The target is an AN1-type domain-containing protein from a Dehalococcoidia bacterium. Its binding site combines an arginine-rich helix with neighbouring strands and loops, offering both charged and greasy surfaces to an 80-residue minibinder.

Target sequence: MALGCEAARALVFRCGRPAVGICRYCGRPFCGAHAARSPNGDWVCHHRPCQVRAAIRETVLLVRMRANPQNQSGLCGAPGCAVHLPGGRCGLCGQEFCPAHLNARPMVVPAGAREDGARKARLYFCDDCVSLVDRYRLLTLPETV

Starting binder: MSILAIIPFPEPDERAGPLIIELKDNGRVRRSDSDYLNIPSEEAKELFERVSRELEEVYRKKGERAAVEFARKRGYFVIQ

Modelled complex:
């Protein structure tokens, strides 16, 4: 049985065209007008949560691929950087970078696994990840009333 | 549907990364796996169980909008 595209059209109607793929993130079938293949070969539908999740995964994987050989050689993860580690870790991709290649952002984070509530923190992000954090407003800003 | 992300730990292994949690339209919470999140730490498991329980309760009592606002106030970012 062929799957039909589940993209929403006015109100409760669905597209219904033959699906070409299953969205990696929501798991629903979509036609080629309502989904596209990512550089990684995954189908990703047009819905904003799925698009943002795809962008996060693609950026993190790319940065880790570029930074890993540098880090294994004891160097900052930025392309072509010759500064020796240790440095700090990027809060999104987890790779290590020198202070010149880390960007601070204030945010509110969970207090801890076993604690209720939130706390203020400064997290650091490499150049590629900080652009993603800023573009999609991934920061949780301090509550101000 | 809403997605939460949890900040990576300071000393992550190669599979550590943000913990992504989905609040489904039916009010159930699931952990959103990815290649870099396939091996959860014990701390991440504990956080998931606590967050999922709290979100499901708020959703059940007050609906999705309230659950999203609850998550934002607790320091989780929400993708809608």
């Amino acid at each position: 049985m062929a799957l039909g595209c589940e993209a929403a059209r006015a109100l409760v109607f669905r597209c219904g065209r033959p699906a070409v793929g299953i969205c990696r993130y929501c798991g629903r079938p979509f036609c080629g007008a309502h989904a596209a293949r990512s550089p990684n070969g995954d189908w990703v539908c047009h819905h904003r949560p799925c698009q943002v999740r795809a962008a996060i995964r693609e950026t993190v994987l790319l940065v880790r691929m570029r930074a890993n050989p540098q880090n294994q050689s004891g160097l900052c993860g930025a392309p072509g950087c010759a500064v020796h580690l240790p440095g700090g870790r990027c809060g999104l991709c987890g790779q290590e970078f020198c202070p010149a290649h880390l960007n601070a952002r204030p945010m509110v984070v969970p207090a801890g696994a076993r604690e209720d509530g939130a706390r203020k923190a400064r997290l650091y992000f490499c150049d590629d990840c900080v652009s993603l954090v800023d573009r999609y407003r991934l920061l949780t800003l301090p509550e101000t009333v | 549907m809403s997605i939460l992300a949890i900040i990576p730990f300071p000393e992550p292994d190669e599979r550590a990364g943000p913990l992504i949690i989905e609040l489904k339209d039916n009010g159930r919470v699931r952990r959103s796996d990815s290649d870099y999140l396939n091996i959860p730490s014990e701390e991440a498991k504990e956080l998931f169980e606590r967050v999922s329980r709290e979100l499901e309760e708020v959703y059940r009592k007050k609906g999705e909008r309230a659950a999203v606002e609850f998550a934002r106030k607790r320091g989780y970012f929400v993708i809608q």

All structures and binding effects here are computed predictions, not measurements. Each variant is built from the best design so far, the parent sequence, and compared with it. Swaps are always in the binder.

Is p.Pro12Leu predicted to make the binder engage the target more strongly?

Result: No, less strongly. The binder's loop residue Pro12 only grazes target Arg89, yet with leucine the model cannot place the binder reliably. Proline's rigidity may help shape this loop.

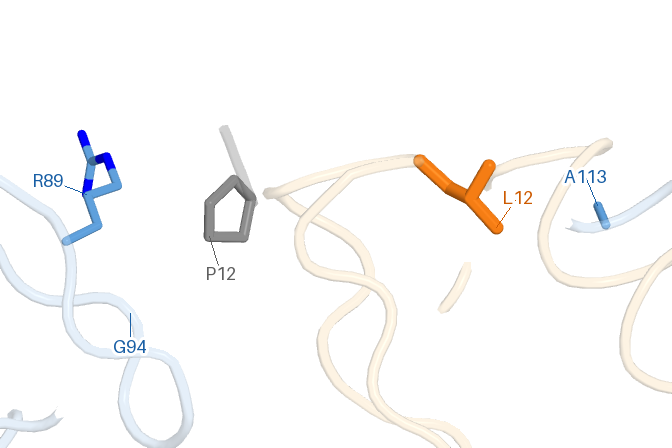
The p.Pro12Leu variant on the parent's pose near target Arg89, Gly94 and Ala113, with the old side chain gray, the new one orange and target residues blue. Each close-up shows one of several predicted models, with close polar atoms joined by dashes; only those that persist from model to model count as bonds in the text.

Going by the prediction, can I order p.Tyr76Glu without losing binding?

Result: No, binding likely drops. The binder's Tyr76, in a loop, rests against target Pro110, and the glutamate variant has no dependable pose. A charged side chain is probably a poor substitute for an aromatic ring against proline.

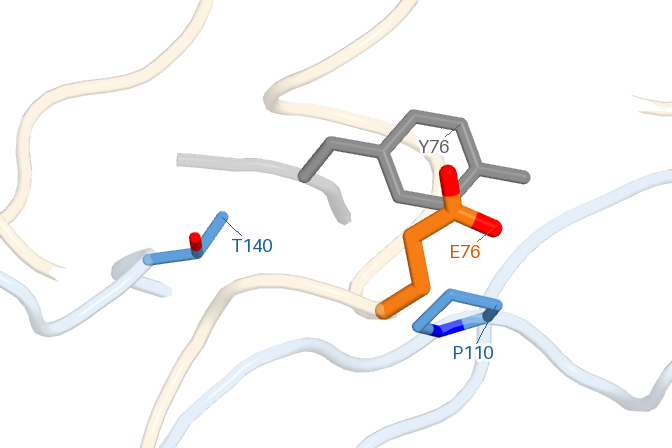
The p.Tyr76Glu variant on the parent's pose, with target Pro110 and Thr140.

What is the expected affinity change for p.Ile3Glu?

Result: A decrease. Ile3, in the binder's first strand, has no lasting target contact, so contacts do not explain why the pose becomes uncertain. Glutamate may support the strand less well.

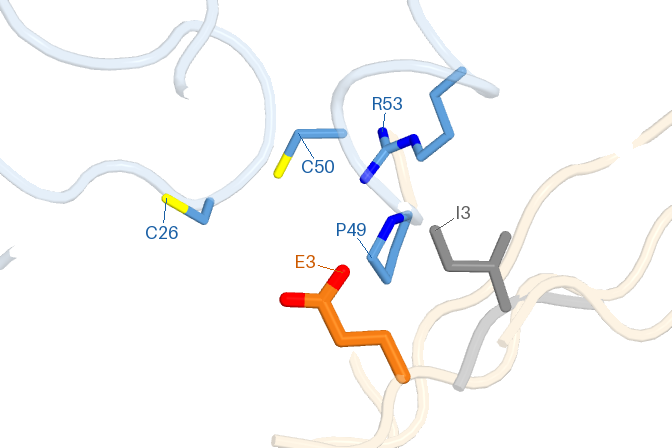
The p.Ile3Glu variant on the parent's pose, near target Cys26, Pro49 and Arg53.

Is the p.Ser32Ala variant predicted to bind less or more avidly than the parent sequence?

Result: More avidly. This binder loop position trades a hydrogen bond to target Arg53 for packing against it, while binder Ile20 gains contact with target Ile56. The hydrogen bond appears dispensable, perhaps because exposed polar groups bond just as well with water. The swap is kept.

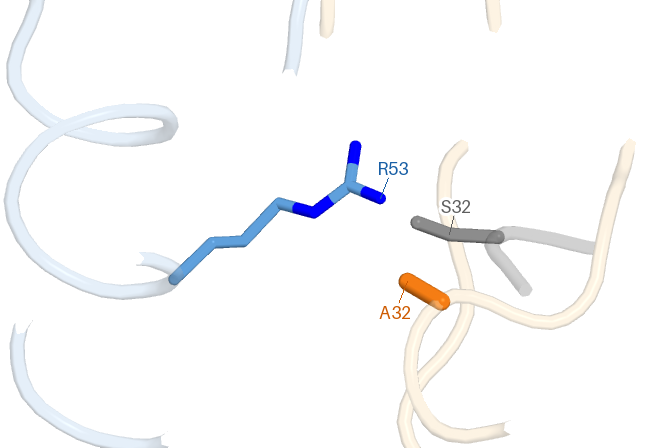
The p.Ser32Ala swap beside target Arg53.

Where does p.Ile7Gln with p.Phe77Leu land relative to the parent sequence?

Result: Below it in predicted binding. Both sit in binder strands. Gln7 still touches target Pro110, while Leu77 keeps target Arg137 and Leu138 but loses Leu139. Binder Asn38 gains a hydrogen bond to target Arg64, but binder Arg15 approaches the like-charged target Arg89. Neither swap can be blamed alone.

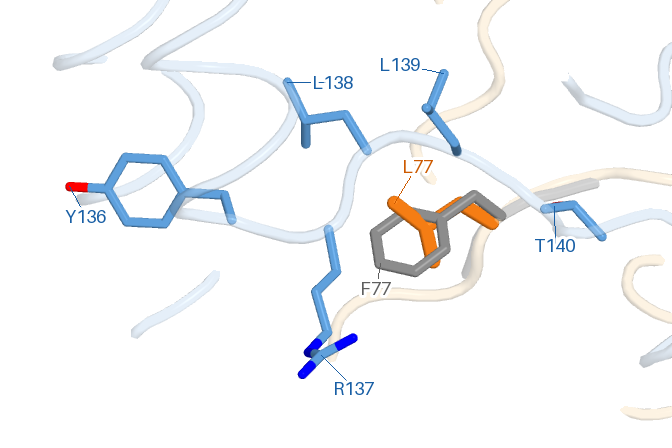
The p.Phe77Leu swap with target Arg137, Leu138 and Leu139.

Will p.Pro10Leu strengthen the modelled binding?

Result: Yes. The binder's loop proline lies against target Val109 and Arg119, whereas leucine only brushes those residues and Ala121. The contacts do not explain the gain, but Leu10 joins the parent sequence.

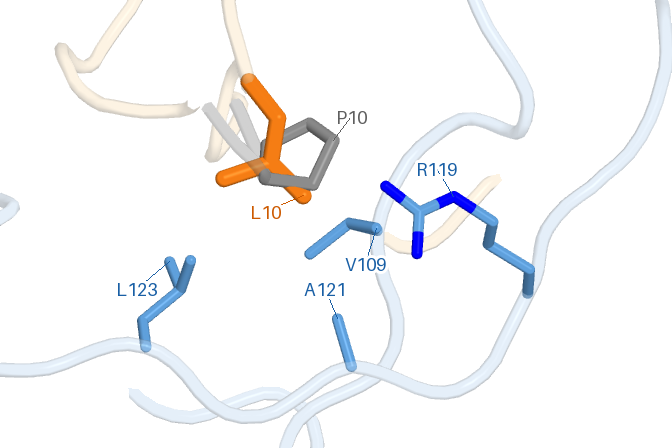
The p.Pro10Leu swap among target Val109, Arg119, Ala121 and Leu123.

Can I order p.Arg15Asn with p.Glu54Arg and expect to keep binding?

Result: No, predicted binding drops sharply. Binder loop position 15 has no stable contact either way. In the binder's first helix, Arg54 replaces a repulsion from target Asp116 with a salt bridge. However, binder Arg50 loses its own bridge to Asp116 and its hydrogen bond to the backbone of target Glu115, and binder Leu37 leaves target Val60. The arginines may compete, though neither swap is tested alone.

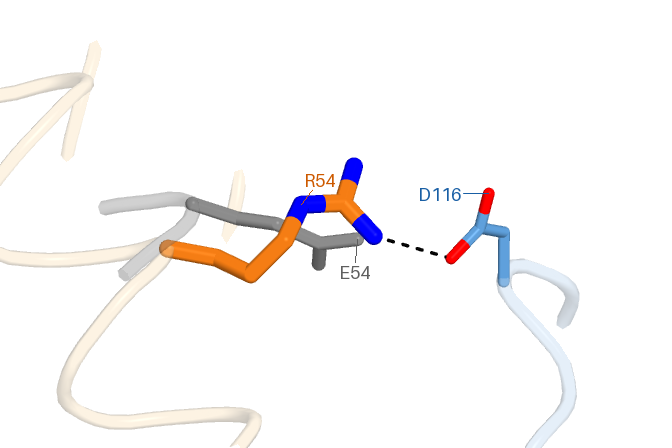
The p.Glu54Arg swap beside target Asp116.

How is affinity expected to change with p.Asp33Lys?

Result: A large decrease. Asp33, in a binder loop, forms a salt bridge with target Arg53, while lysine finds no steady partner. Binder Leu37 also loses target Val60, and new contacts elsewhere do not compensate. A positive charge probably suits this arginine-rich patch badly.

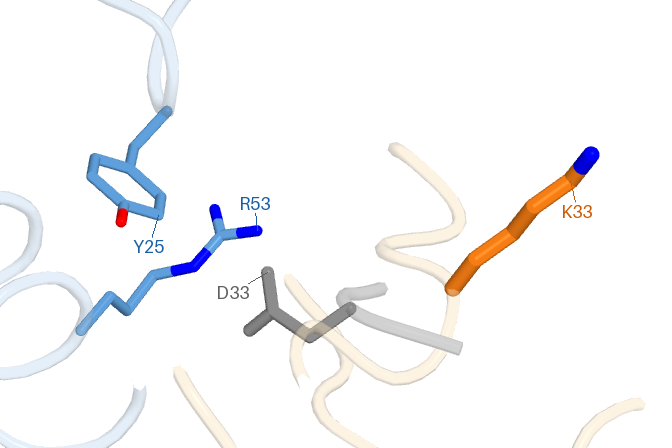
The p.Asp33Lys swap with target Tyr25 and Arg53.

Does the modelled p.Lys73Ser variant bind less or more avidly than the parent sequence?

Result: Less avidly. Both side chains, in the binder's second helix, just skim target Ala118. Binder Asp35 gains a salt bridge to target Arg57 while binder Leu37 loses target Val60, so any cause looks indirect.

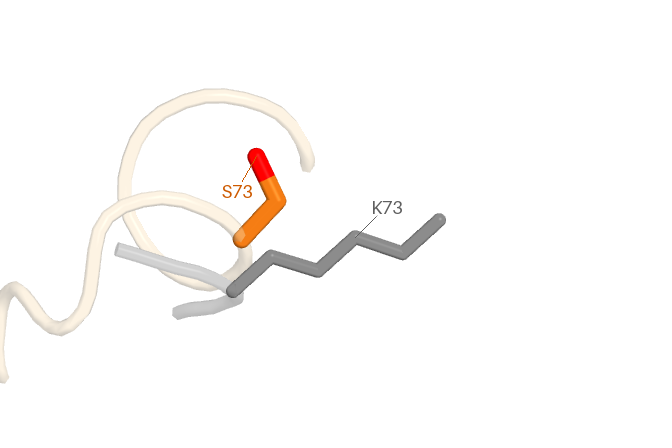
The p.Lys73Ser swap, with no target residue near enough to draw.

Where does p.Tyr36Phe stand against the parent sequence?

Result: Below it, the prediction says. This binder loop residue keeps its contact with target Arg57 and its backbone hydrogen bond to target Arg64, but shifts from target Val60 to Ile56. Binder Leu37 loses Val60 too. Tyrosine's hydroxyl may help position the ring along the helix.

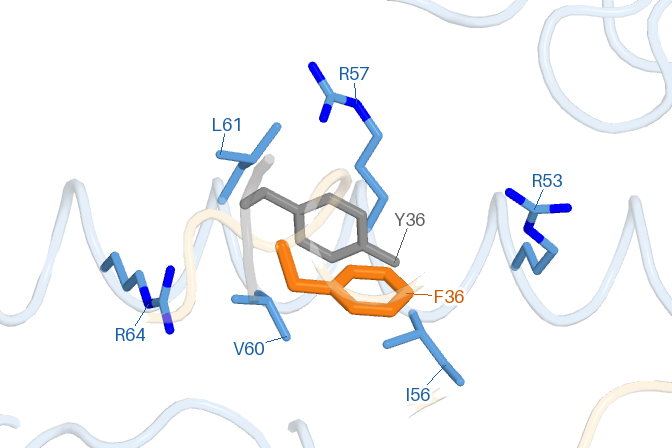
The p.Tyr36Phe swap with target Ile56, Arg57, Val60 and Arg64.

Are p.Ala16Pro and p.Phe77Ala together predicted to engage the target more strongly?

Result: Yes, more strongly. The binder's Ala16 hardly reaches target Gly91, but Pro16 nestles against Gly91 and Arg89 and may stiffen its loop. Ala77 gives up target Arg137 and keeps Leu138, while binder Leu4 gains target Pro49. Both swaps carry forward, their separate contributions unknown.

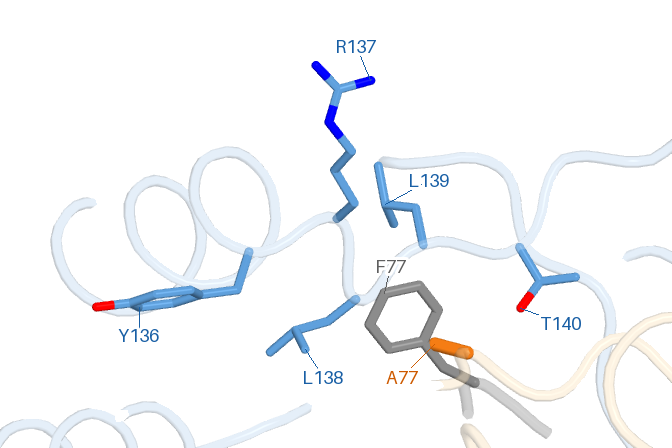
The p.Phe77Ala swap near target Arg137, Leu138 and Leu139.

Can I order p.Ile21Leu, p.Glu43Asp and p.Arg65Lys together without an expected loss of binding?

Result: Yes, predicted binding improves. Binder positions 21, in a strand, and 65, in a helix, make no regular target contact before or after. In the first helix, Asp43 sits more closely against target Ala113 than glutamate does. The salt bridge from binder Asp33 to target Arg53 is regained, though packing against target Ile56 and Arg53 is lost. No single swap can take the credit, and all three stay.

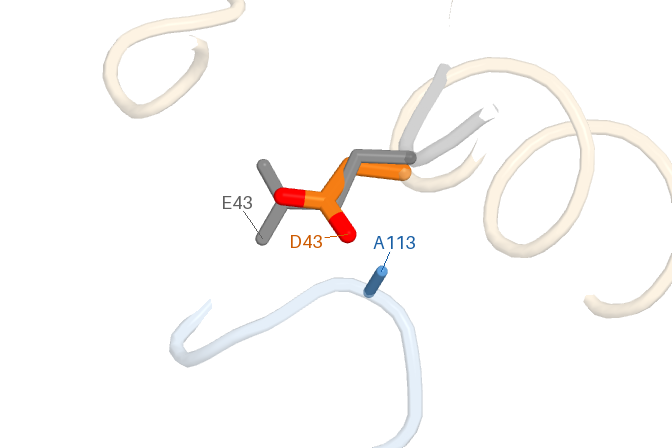
The p.Glu43Asp swap beside target Ala113.

What affinity change is expected from p.Pro8Phe with p.Ile20Leu?

Result: An increase. In the binder's first strand, Pro8 touches target Met107 and Val109. Phe8 instead reaches across a hydrophobic patch of target Leu92, Met107, Leu123, Phe125, Leu138 and Leu139. Position 20, in the second strand, only grazes target Ile56 either way, while binder Leu4, Ile6 and Tyr36 gain packing. Burying the ring is a plausible explanation, though it is not isolated. Both swaps are kept.

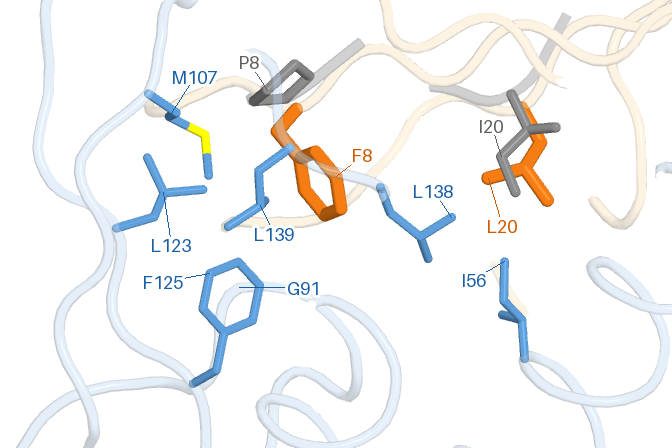
The p.Pro8Phe and p.Ile20Leu swaps with target Ile56, Met107, Leu123, Phe125, Leu138 and Leu139.

With p.Phe8Leu, p.Arg15Gln and p.Gly75Met, is the binder predicted to bind less or more avidly?

Result: Far less avidly, and without a trustworthy pose. In the parent sequence, Phe8 covers the hydrophobic patch, Arg15 lies against target Gly94 near Arg89, and the loop residue Gly75 forms a backbone hydrogen bond to target Thr140. Leucine may underfill the patch, or methionine may strain a loop that suits glycine. The effects cannot be separated.

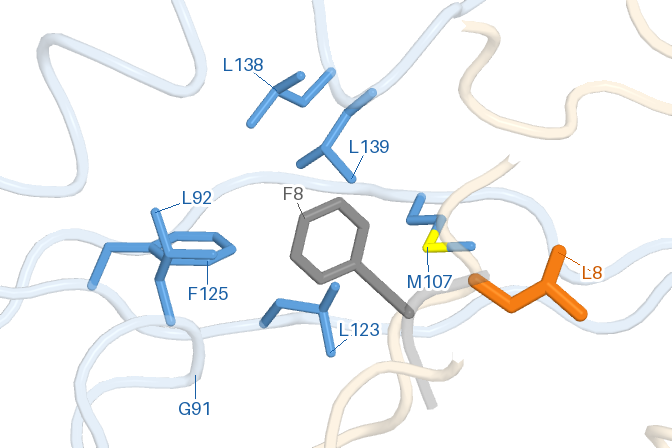
The p.Phe8Leu swap with target Leu92, Met107, Leu123, Phe125, Leu138 and Leu139.

Where does p.Leu20Lys land relative to the parent sequence?

Result: Far below it in predicted binding. The binder's Leu20 makes only glancing contact with target Ile56, yet lysine leaves the pose unresolved. A charge may be costly in this greasy spot, or may unsettle the binder's fold.

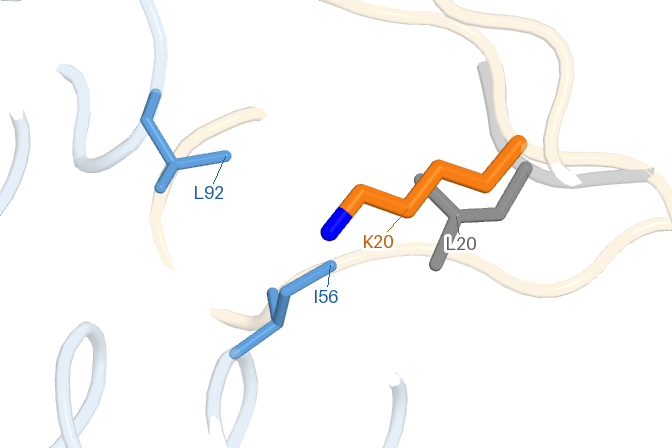
The p.Leu20Lys variant on the parent's pose, with target Ile56 and Leu92.

Will p.Leu4Ile with p.Leu20His strengthen the computed binding?

Result: No, it becomes much weaker. The binder's strand residue Leu4 leans on target Val52 and Arg53, but Ile4 merely brushes target Pro49. His20 skims target Ile56 and Leu92. The pose shifts, and binder Leu10, Pro16 and Asp33 lose their respective contacts with target Leu123, Arg89 and Arg53. A polar residue at 20 may again be unwelcome, but Ile4 could also be responsible.

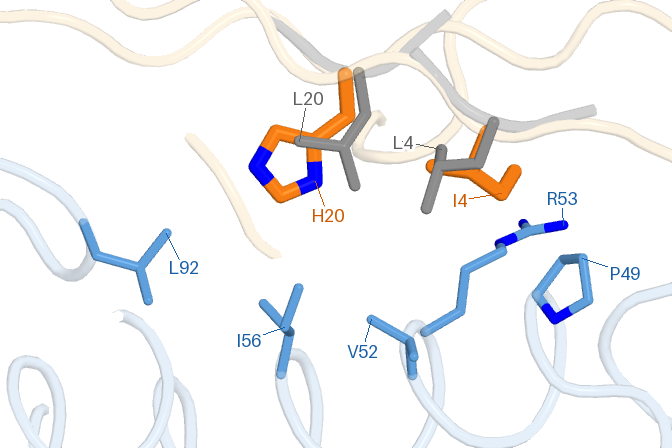
The p.Leu4Ile and p.Leu20His swaps with target Pro49, Val52, Arg53, Ile56 and Leu92.

Can I order p.Phe9Tyr with p.Glu54Asp and expect to keep binding?

Result: Yes, predicted binding holds steady. Either ring at binder strand position 9 lies against target Pro110, and either acid at 54 stays near the like-charged target Asp116. The chemistry changes little, and the parent sequence is retained.

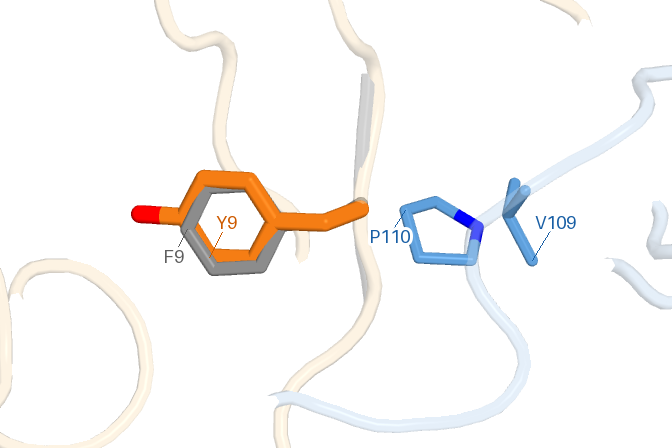
The p.Phe9Tyr swap with target Val109 and Pro110.

The best design overall is the variant that adds p.Pro8Phe and p.Ile20Leu. It also carries p.Pro10Leu, p.Ala16Pro, p.Ile21Leu, p.Ser32Ala, p.Glu43Asp, p.Arg65Lys and p.Phe77Ala. Its predicted binding is far better than the starting binder's, with a confidently modelled interface.

Final binder: MSILAIIFFLEPDERPGPLLLELKDNGRVRRADSDYLNIPSEDAKELFERVSRELEEVYRKKGEKAAVEFARKRGYAVIQ

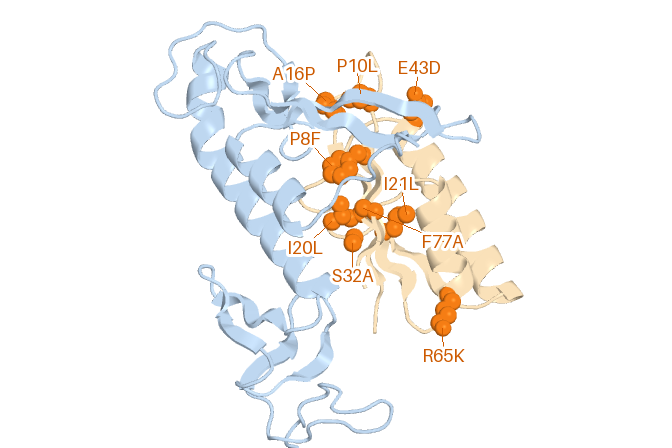
The final complex, with the target pale blue, the binder pale orange and side chains that differ from the start as orange spheres.

So what does this target want? The predictions favor hydrophobic binder strands, with a large aromatic at position 8 for the patch around target Met107 and Phe125, and either phenylalanine or tyrosine at 9 against target Pro110. Binder Leu4 and Ile79 cover the area around target Val52, and Tyr36 lies along the same helix. They also favor proline at 12, tyrosine at 76 and a nonpolar residue at 20, while Pro16 and a small Ala77 work as a pair.

Among charged positions, the modelled interface pairs binder Glu22 and Asp33 with target Arg53, Asp25 with target Arg28, Asp43 and Glu46 with target Arg114, and Arg50 with target Asp116. The predictions argue against lysine at 20 or 33, glutamate at 3 or 76, serine at 73 and phenylalanine at 36. More tentatively, they discourage shrinking Phe8 or adding a salt bridge at 54 that costs Arg50 its own.